# Mutating a minibinder against a cyanobacterial response regulator receiver

The surface covered by the binder was largely helical, with aromatic and aliphatic side chains lying among polar and charged ones. It belonged to the target, a response regulator receiver from Cyanophyceae.

Target sequence: MKNILVVECDHKFRRLLCQFLRDNNFHVIEANNIFMGSYLANEQYPDLIIYSLEIIEEIGYQTFQNMHENSTPFQIPLIFLTKNTEISYSLKKISQMGAGILLKKTVGFNRILEVIQIQLDKSVEDFHLP

Starting minibinder, 89 residues: MSERERERERRRRRERRRLKKLAEMFVKQLREAYRKGDPELQKLGFILSDDEIDELEDTYDELMSDEDIPVQDIISELGKKFFEIFQRR

A model of the two together, with the target as the first chain:
């Protein structure tokens, strides 16, 4: 069973998304702020992390990048979710960090699930060792 | 020691200083936002009681008194304290 860490400050959206993922046979780890998320990422080493972009925008992209580089020793697949309709700036910043997929929250849980499965399949293929 | 190894050490030192400043700024910002009643931080799930903020500040102060503690452990212990507070609810 794959472990997904969801770092989201909006209690209602986090509860609904996490329940949907649990109903789809994932173990879900919840965090409501970036420090708790960083701790849980190191403690439980999830297979994938979902970040609410609002948390990242509040602390700043450079701050997030510094925390991510020091708290994630391996390339864990990242998905960023935003409620913003204008995403060109956010796409630029995420591209500069070199990892992750940005989705609008409005694409729906089924689409988010599809992207999760794609990212997990890539991680499995890249993880094989000789 | 090679020039590449010295450069990696300098980069790690700069990142550790930045992370320490980040943790200090975050704790101070929570305290200021709580005092001022900033609704944006409260909406974002940083609704903390005075006692919970005191716990976070005591944890931060205790960690910062240890000059040998790695910066990653400071961030992790703050994250652990947030997790403990979150679990009470």
């Amino acid at each position: 069973m794959k472990n997904i860490l969801v770092v989201e400050c909006d209690h209602k959206f986090r509860r609904l998304l996490c329940q949907f993922l649990r109903d789809n046979n994932f173990h879900v780890i919840e965090a409501n702020n970036i420090f708790m998320g960083s701790y849980l990422a190191n403690e439980q080493y999830p297979d994938l992390i979902i970040y609410s972009l609002e948390i990242i925008e509040e602390i700043g992209y450079q701050t997030f990048q510094n925390m991510h580089e020091n708290s994630t020793p391996f390339q864990i697949p990242l998905i960023f979710l935003t409620k913003n309709t204008e995403i060109s700036y956010s796409l630029k910043k995420i591209s500069q960090m070199g990892a992750g997929i940005l989705l609008k929250k409005t694409v729906g849980f089924n689409r988010i699930l599809e992207v999760i499965q794609i990212q997990l399949d890539k991680s499995v293929e890249d993880f094989h060792l000789p | 020691m090679s020039e590449r190894e010295r450069e990696r050490e300098r980069r790690r030192r700069r990142e550790r200083r930045r992370l320490k400043k980040l943790a200090e700024m975050f704790v101070k910002q929570l305290r200021e936002a709580y005092r001022k009643g900033d609704p944006e931080l409260q909406k974002l799930g940083f609704i903390l009681s005075d006692d919970e903020i005191d716990e976070l500040e005591d944890t931060y102060d205790e960690l910062m008194s240890d000059e040998d503690i790695p910066v990653q452990d400071i961030i992790s212990e703050l994250g652990k304290k947030f997790f403990e507070i979150f679990q009470r609810r």

Every structure and outcome below came from computational prediction, and nothing was measured in a laboratory. Each trial placed mutations in the incumbent, the best binder up to that point, and was judged against it.

## Trial 1. Positions 11 and 23

Mutating arginine 11 to glutamate and alanine 23 to phenylalanine raised predicted affinity. The starting binder could not be placed reliably on the target, whereas this variant could. In its first helix, Phe23 rested against target Phe35, while Glu11 only grazed target Gln62. An aromatic ring offers much more nonpolar surface than a methyl group, which made Phe23 the likelier contributor, although the mutations were not separated here. Both were carried forward in the new incumbent.

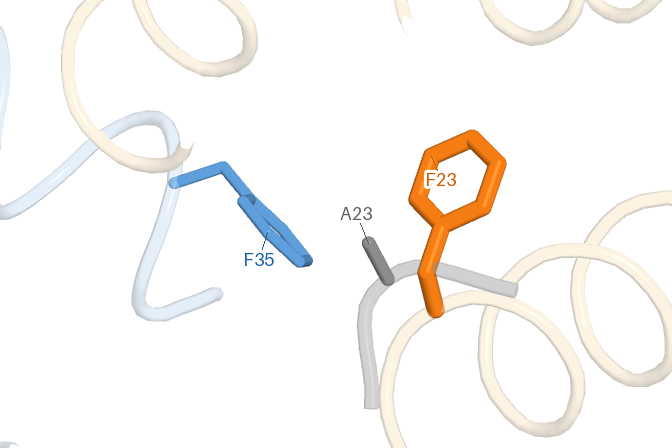
Alanine 23 to phenylalanine, with the old binder overlaid on the new pose, the old side chain in gray, the new one in orange and target Phe35 in blue. The close-ups each come from a single predicted structure, whose polar contacts are dashed; the text goes by what most predictions agree on, which may be fewer bonds.

## Trial 2. Positions 46 and 75

With phenylalanine 46 changed to glutamine and isoleucine 75 to threonine, the modelled interaction became far weaker. Binder Phe46, in a loop, had made no consistent target contact, but Ile75 in the fourth helix had lain against target Phe35 and Met67. The variant had no dependable binding position. Smaller, more polar threonine probably suited that hydrophobic patch poorly, though the loop mutation may have contributed.

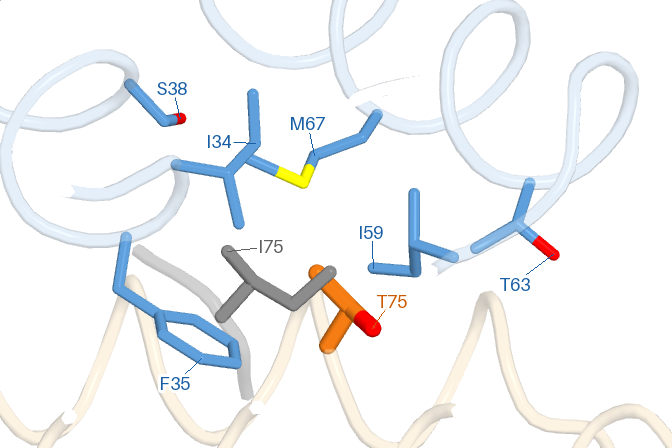
Isoleucine 75 to threonine, among target residues including Ile34, Phe35 and Met67.

## Trial 3. Position 71

Valine 71 to arginine greatly underperformed the incumbent in silico. The valine, in the binder's fourth helix, had packed against target Thr63, and with arginine the binder's placement became uncertain. A site that accommodated a compact, branched side chain apparently could not accept a long, charged one.

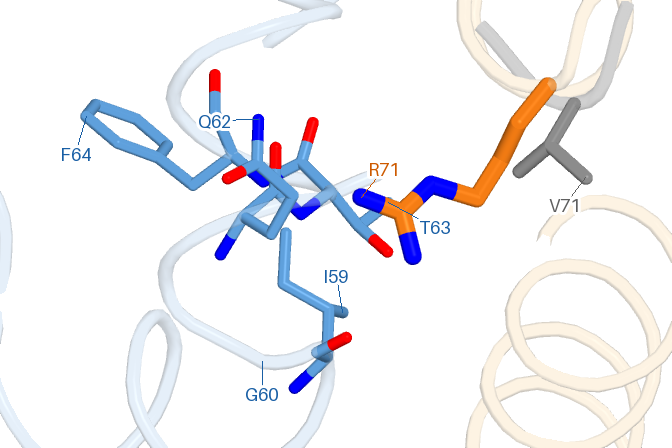
Valine 71 to arginine, overlaid on the earlier pose near target Ile59, Gln62 and Thr63.

## Trial 4. Position 72

Predicted affinity fell when glutamine 72 was mutated to isoleucine. From the fourth helix, glutamine had touched target Asn66 and Met67. Isoleucine kept those partners and also reached target Asn70, so lost contact did not explain the result. A polar amide may simply have been a better neighbor for the asparagines than a hydrocarbon was.

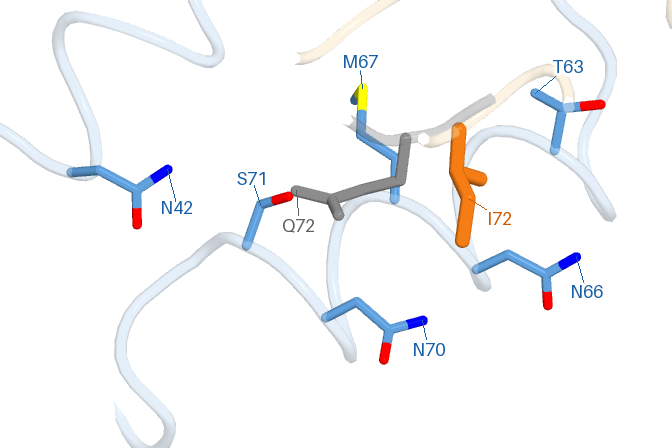
Glutamine 72 to isoleucine, beside target Asn66, Met67 and Asn70.

## Trial 5. Positions 19 and 26

The variant combining leucine 19 to arginine with phenylalanine 26 to histidine was predicted to bind much more weakly. Both original side chains had extended from the first helix to target Phe35, with binder Phe26 also meeting target Asn33. No reliable arrangement of the complex remained. Bringing charge and polarity to the aromatic ring probably disrupted hydrophobic packing, but the share of each mutation was unknown.

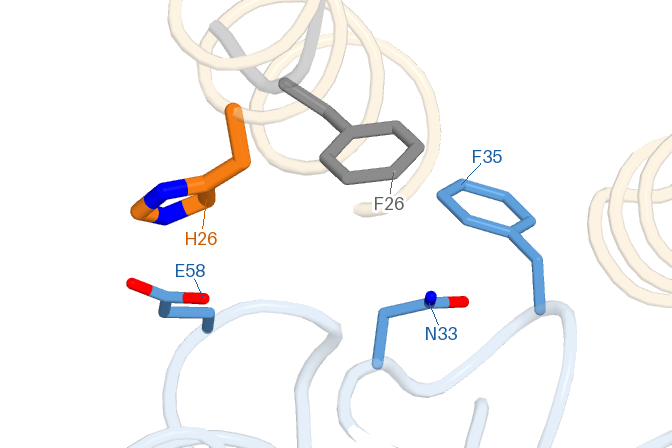
Phenylalanine 26 to histidine, superimposed on the earlier pose with target Asn33, Phe35 and Glu58.

## Trial 6. Positions 41 and 83

Leucine 41 to isoleucine, together with phenylalanine 83 to alanine, weakened the modelled interaction. Position 41, in the binder's second helix, brushed target Asn32 with either side chain. Position 83, in the fourth, still contacted target Tyr39, but through a methyl group instead of a ring. Reduced coverage of the tyrosine was a plausible cause, although the pairing left this unproven.

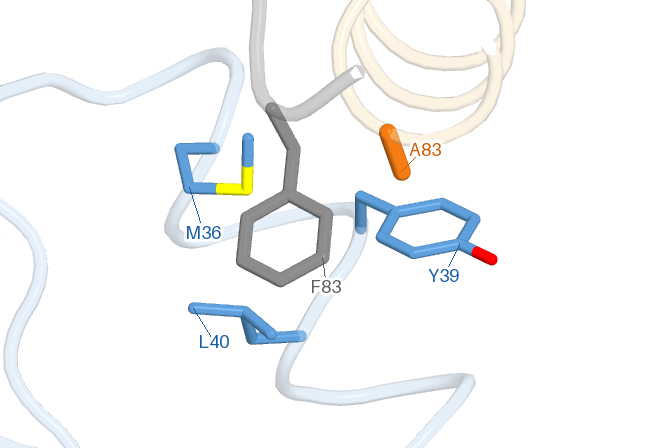
Phenylalanine 83 to alanine, facing target Met36, Tyr39 and Leu40.

## Trial 7. Position 23

Changing phenylalanine 23 to aspartate made predicted affinity fall sharply. The phenylalanine had leaned on target Phe35, and the aspartate variant could not be positioned with confidence. A carboxylate is costly to remove from water and gains little from a nonpolar partner. This single mutation supported the inference from trial 1 that the ring at position 23 mattered.

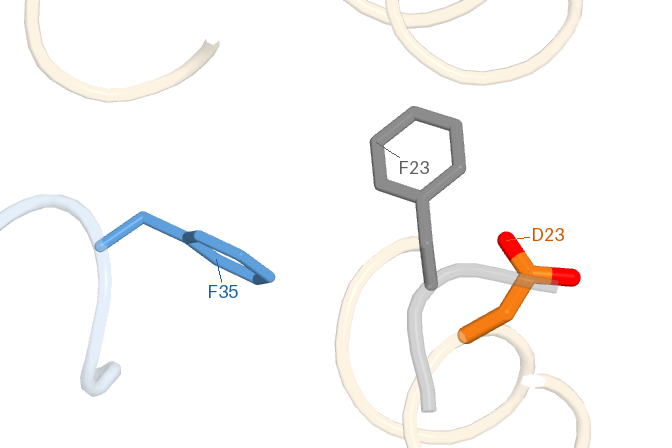
Phenylalanine 23 to aspartate, next to target Phe35.

## Trial 8. Positions 41 and 75

A design carrying leucine 41 to glutamate and isoleucine 75 to serine underperformed in silico. Where leucine had only skimmed target Asn32, glutamate packed against and hydrogen-bonded to target His11 and formed a salt bridge with target Arg14. Serine remained in touch with target Phe35 and Met67, but binder Gln72 lost its contact with that methionine. The new polar interactions may have been outweighed by the loss of isoleucine's hydrophobic bulk.

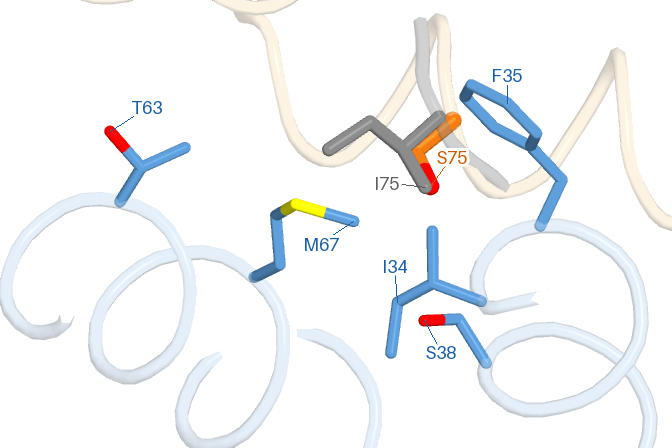
Isoleucine 75 to serine, with target Phe35, Ser38 and Met67 nearby.

## Trial 9. Positions 80 and 83

Mutation of lysine 80 to methionine and phenylalanine 83 to glutamine left the modelled interaction much weaker. Both original residues had pressed against target Tyr39 from the fourth helix, and without them the binding position was unresolved. Lysine can offer an aromatic ring both a hydrocarbon chain and a positive charge, while phenylalanine offers ring-to-ring packing. Either loss, or both, could have been responsible.

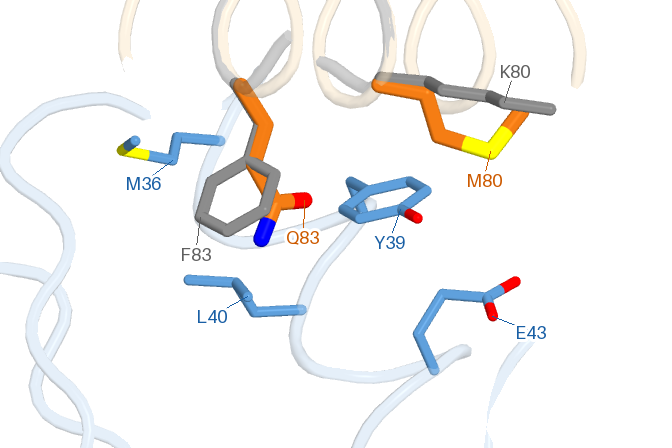
Lysine 80 to methionine and phenylalanine 83 to glutamine, overlaid on the earlier pose near target Met36, Tyr39 and Glu43.

## Trial 10. Position 18

After arginine 18 was changed to threonine, the binder was predicted to bind more weakly. This first-helix arginine had made only glancing contact with target Ile59 and Gly60. Threonine packed against that isoleucine, but binder Leu22 lost contact with target Phe35. The local gain thus seemed to come at the expense of more useful packing one helical turn away.

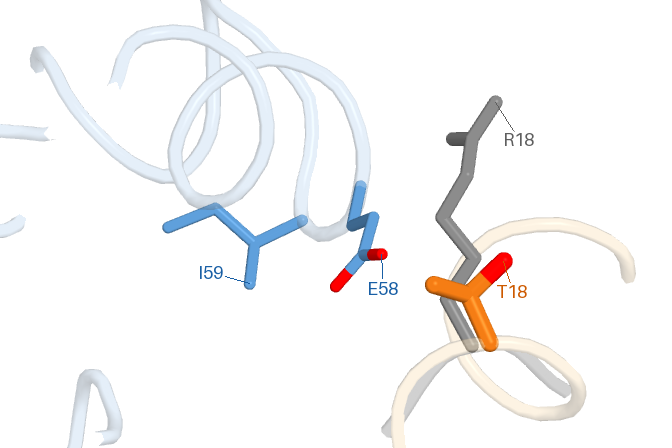
Arginine 18 to threonine near target Glu58 and Ile59, with the old binder overlaid on the new pose.

## Trial 11. Positions 11 and 75

Glutamate 11 to glutamine and isoleucine 75 to glutamate together brought a large fall in predicted affinity. Binder Glu11 had scarcely reached target Gln62, whereas binder Ile75 had sat against target Phe35 and Met67. The variant lacked a trustworthy pose. A charge in that nonpolar patch was the more likely cause, although position 75 was again not changed alone.

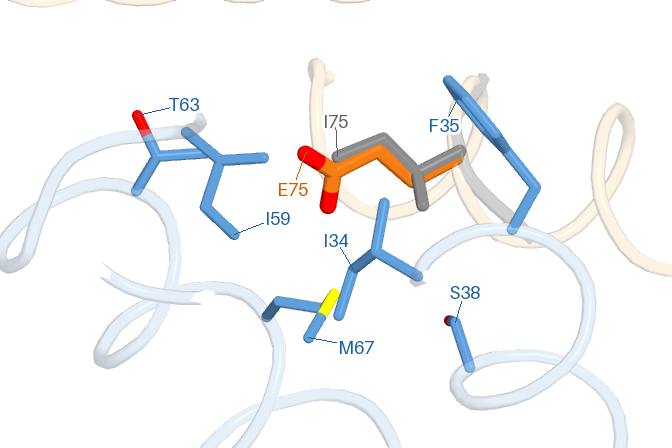
Isoleucine 75 to glutamate, superimposed on the earlier pose among target Ile34, Phe35 and Met67.

## Trial 12. Position 18

The mutation arginine 18 to valine underperformed the incumbent in silico. Arginine's light contact with target Ile59 and Gly60 gave way to an uncertain placement of the whole binder, which so marginal a contact did not readily explain. Valine and threonine both branch at the beta carbon and favor helices less than arginine does, so both may have disturbed the first helix.

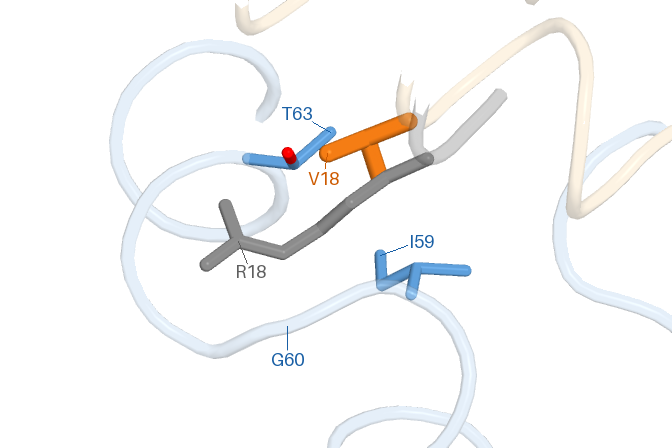
Arginine 18 to valine, alongside target Ile59, Gly60 and Thr63.

## Trial 13. Position 15

The modelled interaction weakened on mutating glutamate 15 to arginine. From the first helix, glutamate had lightly touched target Gln62, Thr63 and Asn66, while arginine found no lasting partner. Those target side chains can all donate hydrogen bonds, which may have made a carboxylate the better match.

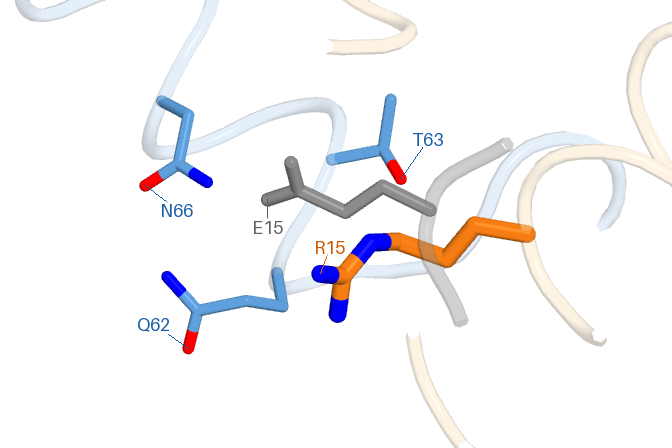
Glutamate 15 to arginine, opposite target Gln62, Thr63 and Asn66.

## Trial 14. Positions 83 and 86

With phenylalanine 83 mutated to glutamate and phenylalanine 86 to valine, predicted affinity dropped steeply. Binder Phe83 had packed against target Tyr39, while binder Phe86 had no regular target partner. The variant could not be placed reliably. Exchanging an aromatic contact for a charge probably hurt, and the smaller residue at position 86 might also have affected the binder's own fold.

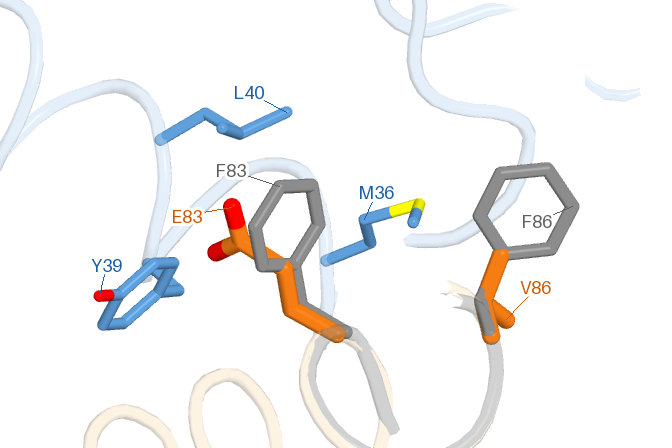
Phenylalanine 83 to glutamate and phenylalanine 86 to valine, overlaid on the earlier pose with target Met36, Tyr39 and Leu40.

## Trial 15. Positions 25 and 44

A design carrying methionine 25 to asparagine and leucine 44 to phenylalanine outperformed the incumbent in silico. Position 25, in the first helix, made no persistent target contact before or after. In the second helix, phenylalanine just reached target Asn32, where leucine had lacked a steady partner. So small a change did not explain the gain, and neither mutation could be credited alone. Both were carried forward in the new incumbent.

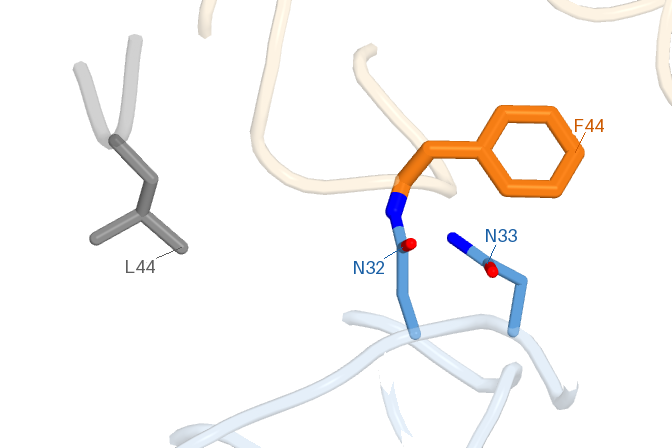
Leucine 44 to phenylalanine near target Asn32 and Asn33, with the old binder overlaid on the new pose.

## Trial 16. Positions 18 and 19

Arginine 18 to glutamate, paired with leucine 19 to phenylalanine, gave a variant predicted to bind far more weakly. In this incumbent, Arg18 rested on target Gly60, but glutamate held no consistent contact. Binder position 19 still met target Phe35, while binder Leu22 lost that ring, as in trial 10. The larger phenylalanine may have displaced its neighbor, or the reversed charge may have been unfavorable near target Glu58.

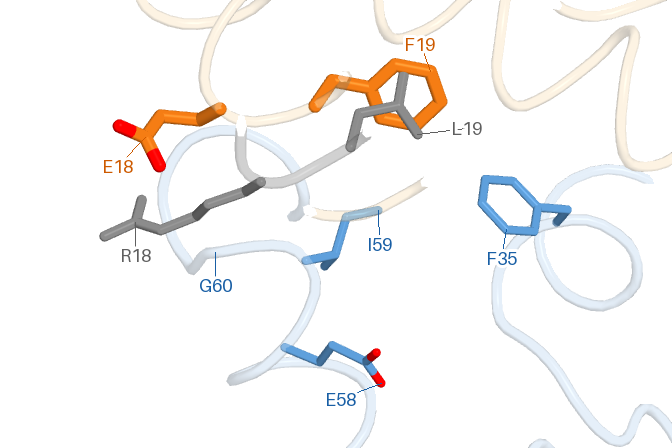
Arginine 18 to glutamate and leucine 19 to phenylalanine, with target Phe35, Glu58, Ile59 and Gly60.

## Trial 17. Positions 44 and 75

Changing phenylalanine 44 to serine and isoleucine 75 to leucine greatly weakened the modelled interaction. Serine gave up the faint contact with target Asn32. Leucine retained target Phe35 but lost target Met67, and the binder shifted on the surface. Because leucine and isoleucine differ only in branching, the result suggested that shape mattered at position 75, although the serine could also have been responsible.

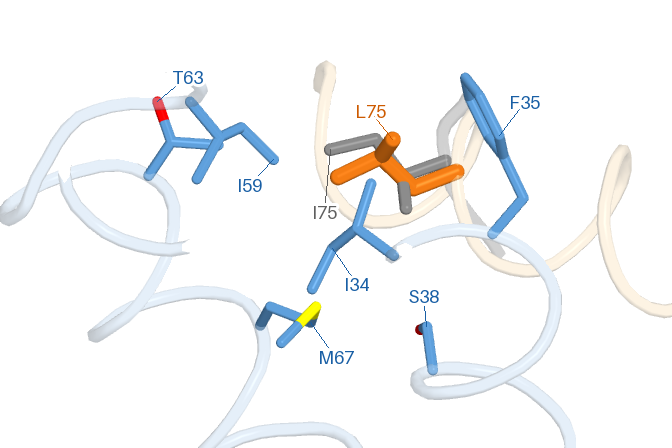
Isoleucine 75 to leucine, surrounded by target residues including Phe35, Thr63 and Met67.

## Trial 18. Position 82

Mutating phenylalanine 82 to glutamine made predicted affinity rise sharply. The phenylalanine, in the fourth helix, had lain against target Met36. Glutamine preserved that packing and added a hydrogen bond to Asn33 in a target loop. Elsewhere, binder Glu40 gained a salt bridge with target Arg15, and binder Ile75 reached target Ile34. Glutamine's methylene groups and terminal amide apparently suited this boundary between nonpolar and polar surface, and may have let the binder seat more closely. The variant became the incumbent.

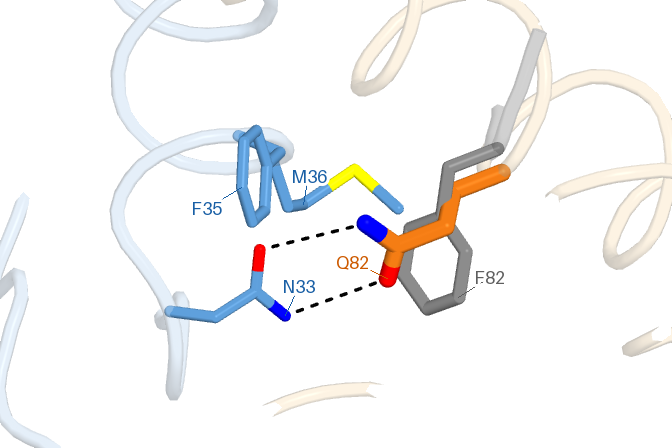
Phenylalanine 82 to glutamine, beside target Asn33, Phe35 and Met36.

## The resulting design

The best design overall came from trial 18. It combined arginine 11 to glutamate, alanine 23 to phenylalanine, methionine 25 to asparagine, leucine 44 to phenylalanine and phenylalanine 82 to glutamine. It far outperformed the starting binder in silico, and its interface was predicted with confidence.

Final sequence: MSERERERERERRRERRRLKKLFENFVKQLREAYRKGDPELQKFGFILSDDEIDELEDTYDELMSDEDIPVQDIISELGKKQFEIFQRR

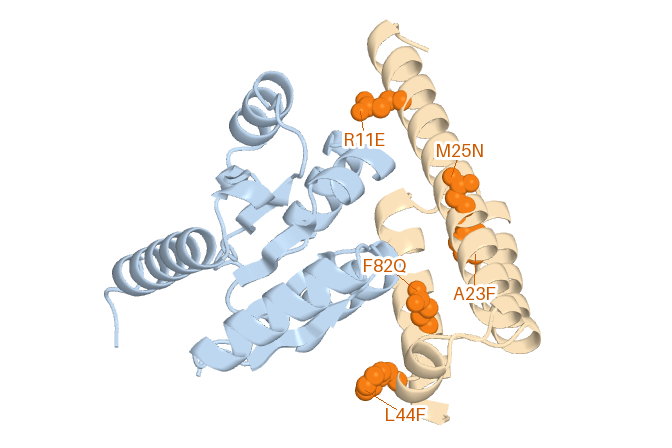
The final complex, with the target in pale blue, the binder in pale orange and side chains that differ from the start as orange spheres.

## What the target wanted from a binder

The predictions favored a hydrophobic cluster around target Phe35, supplied by binder Leu19, Leu22, Phe23, Phe26, Ile75 and Leu78. Support was most direct for phenylalanine at position 23. Every replacement of Ile75 also underperformed, though always alongside another mutation. Nearby, the models preferred the binder's compact Val71 against target Thr63 and, on the evidence of paired mutations, its Lys80 and aromatic Phe83 against target Tyr39.

Around this core, the predictions favored polar side chains matched to their neighbors. Binder Gln82 hydrogen-bonded to target Asn33, binder Glu15 did so to target Thr63, and binder Gln72 lay against target Asn66 and Met67. Binder Glu40 paired with target Arg15, although it was never varied, and arginine fared best among the residues tried at binder position 18.

The changes to avoid, according to the models, were charged or small polar residues in the hydrophobic cluster, arginine at binder position 15 or 71, and loss of the ring at binder position 83. New contacts did not by themselves raise predicted affinity, particularly when packing against target Phe35 or Met67 was lost in exchange.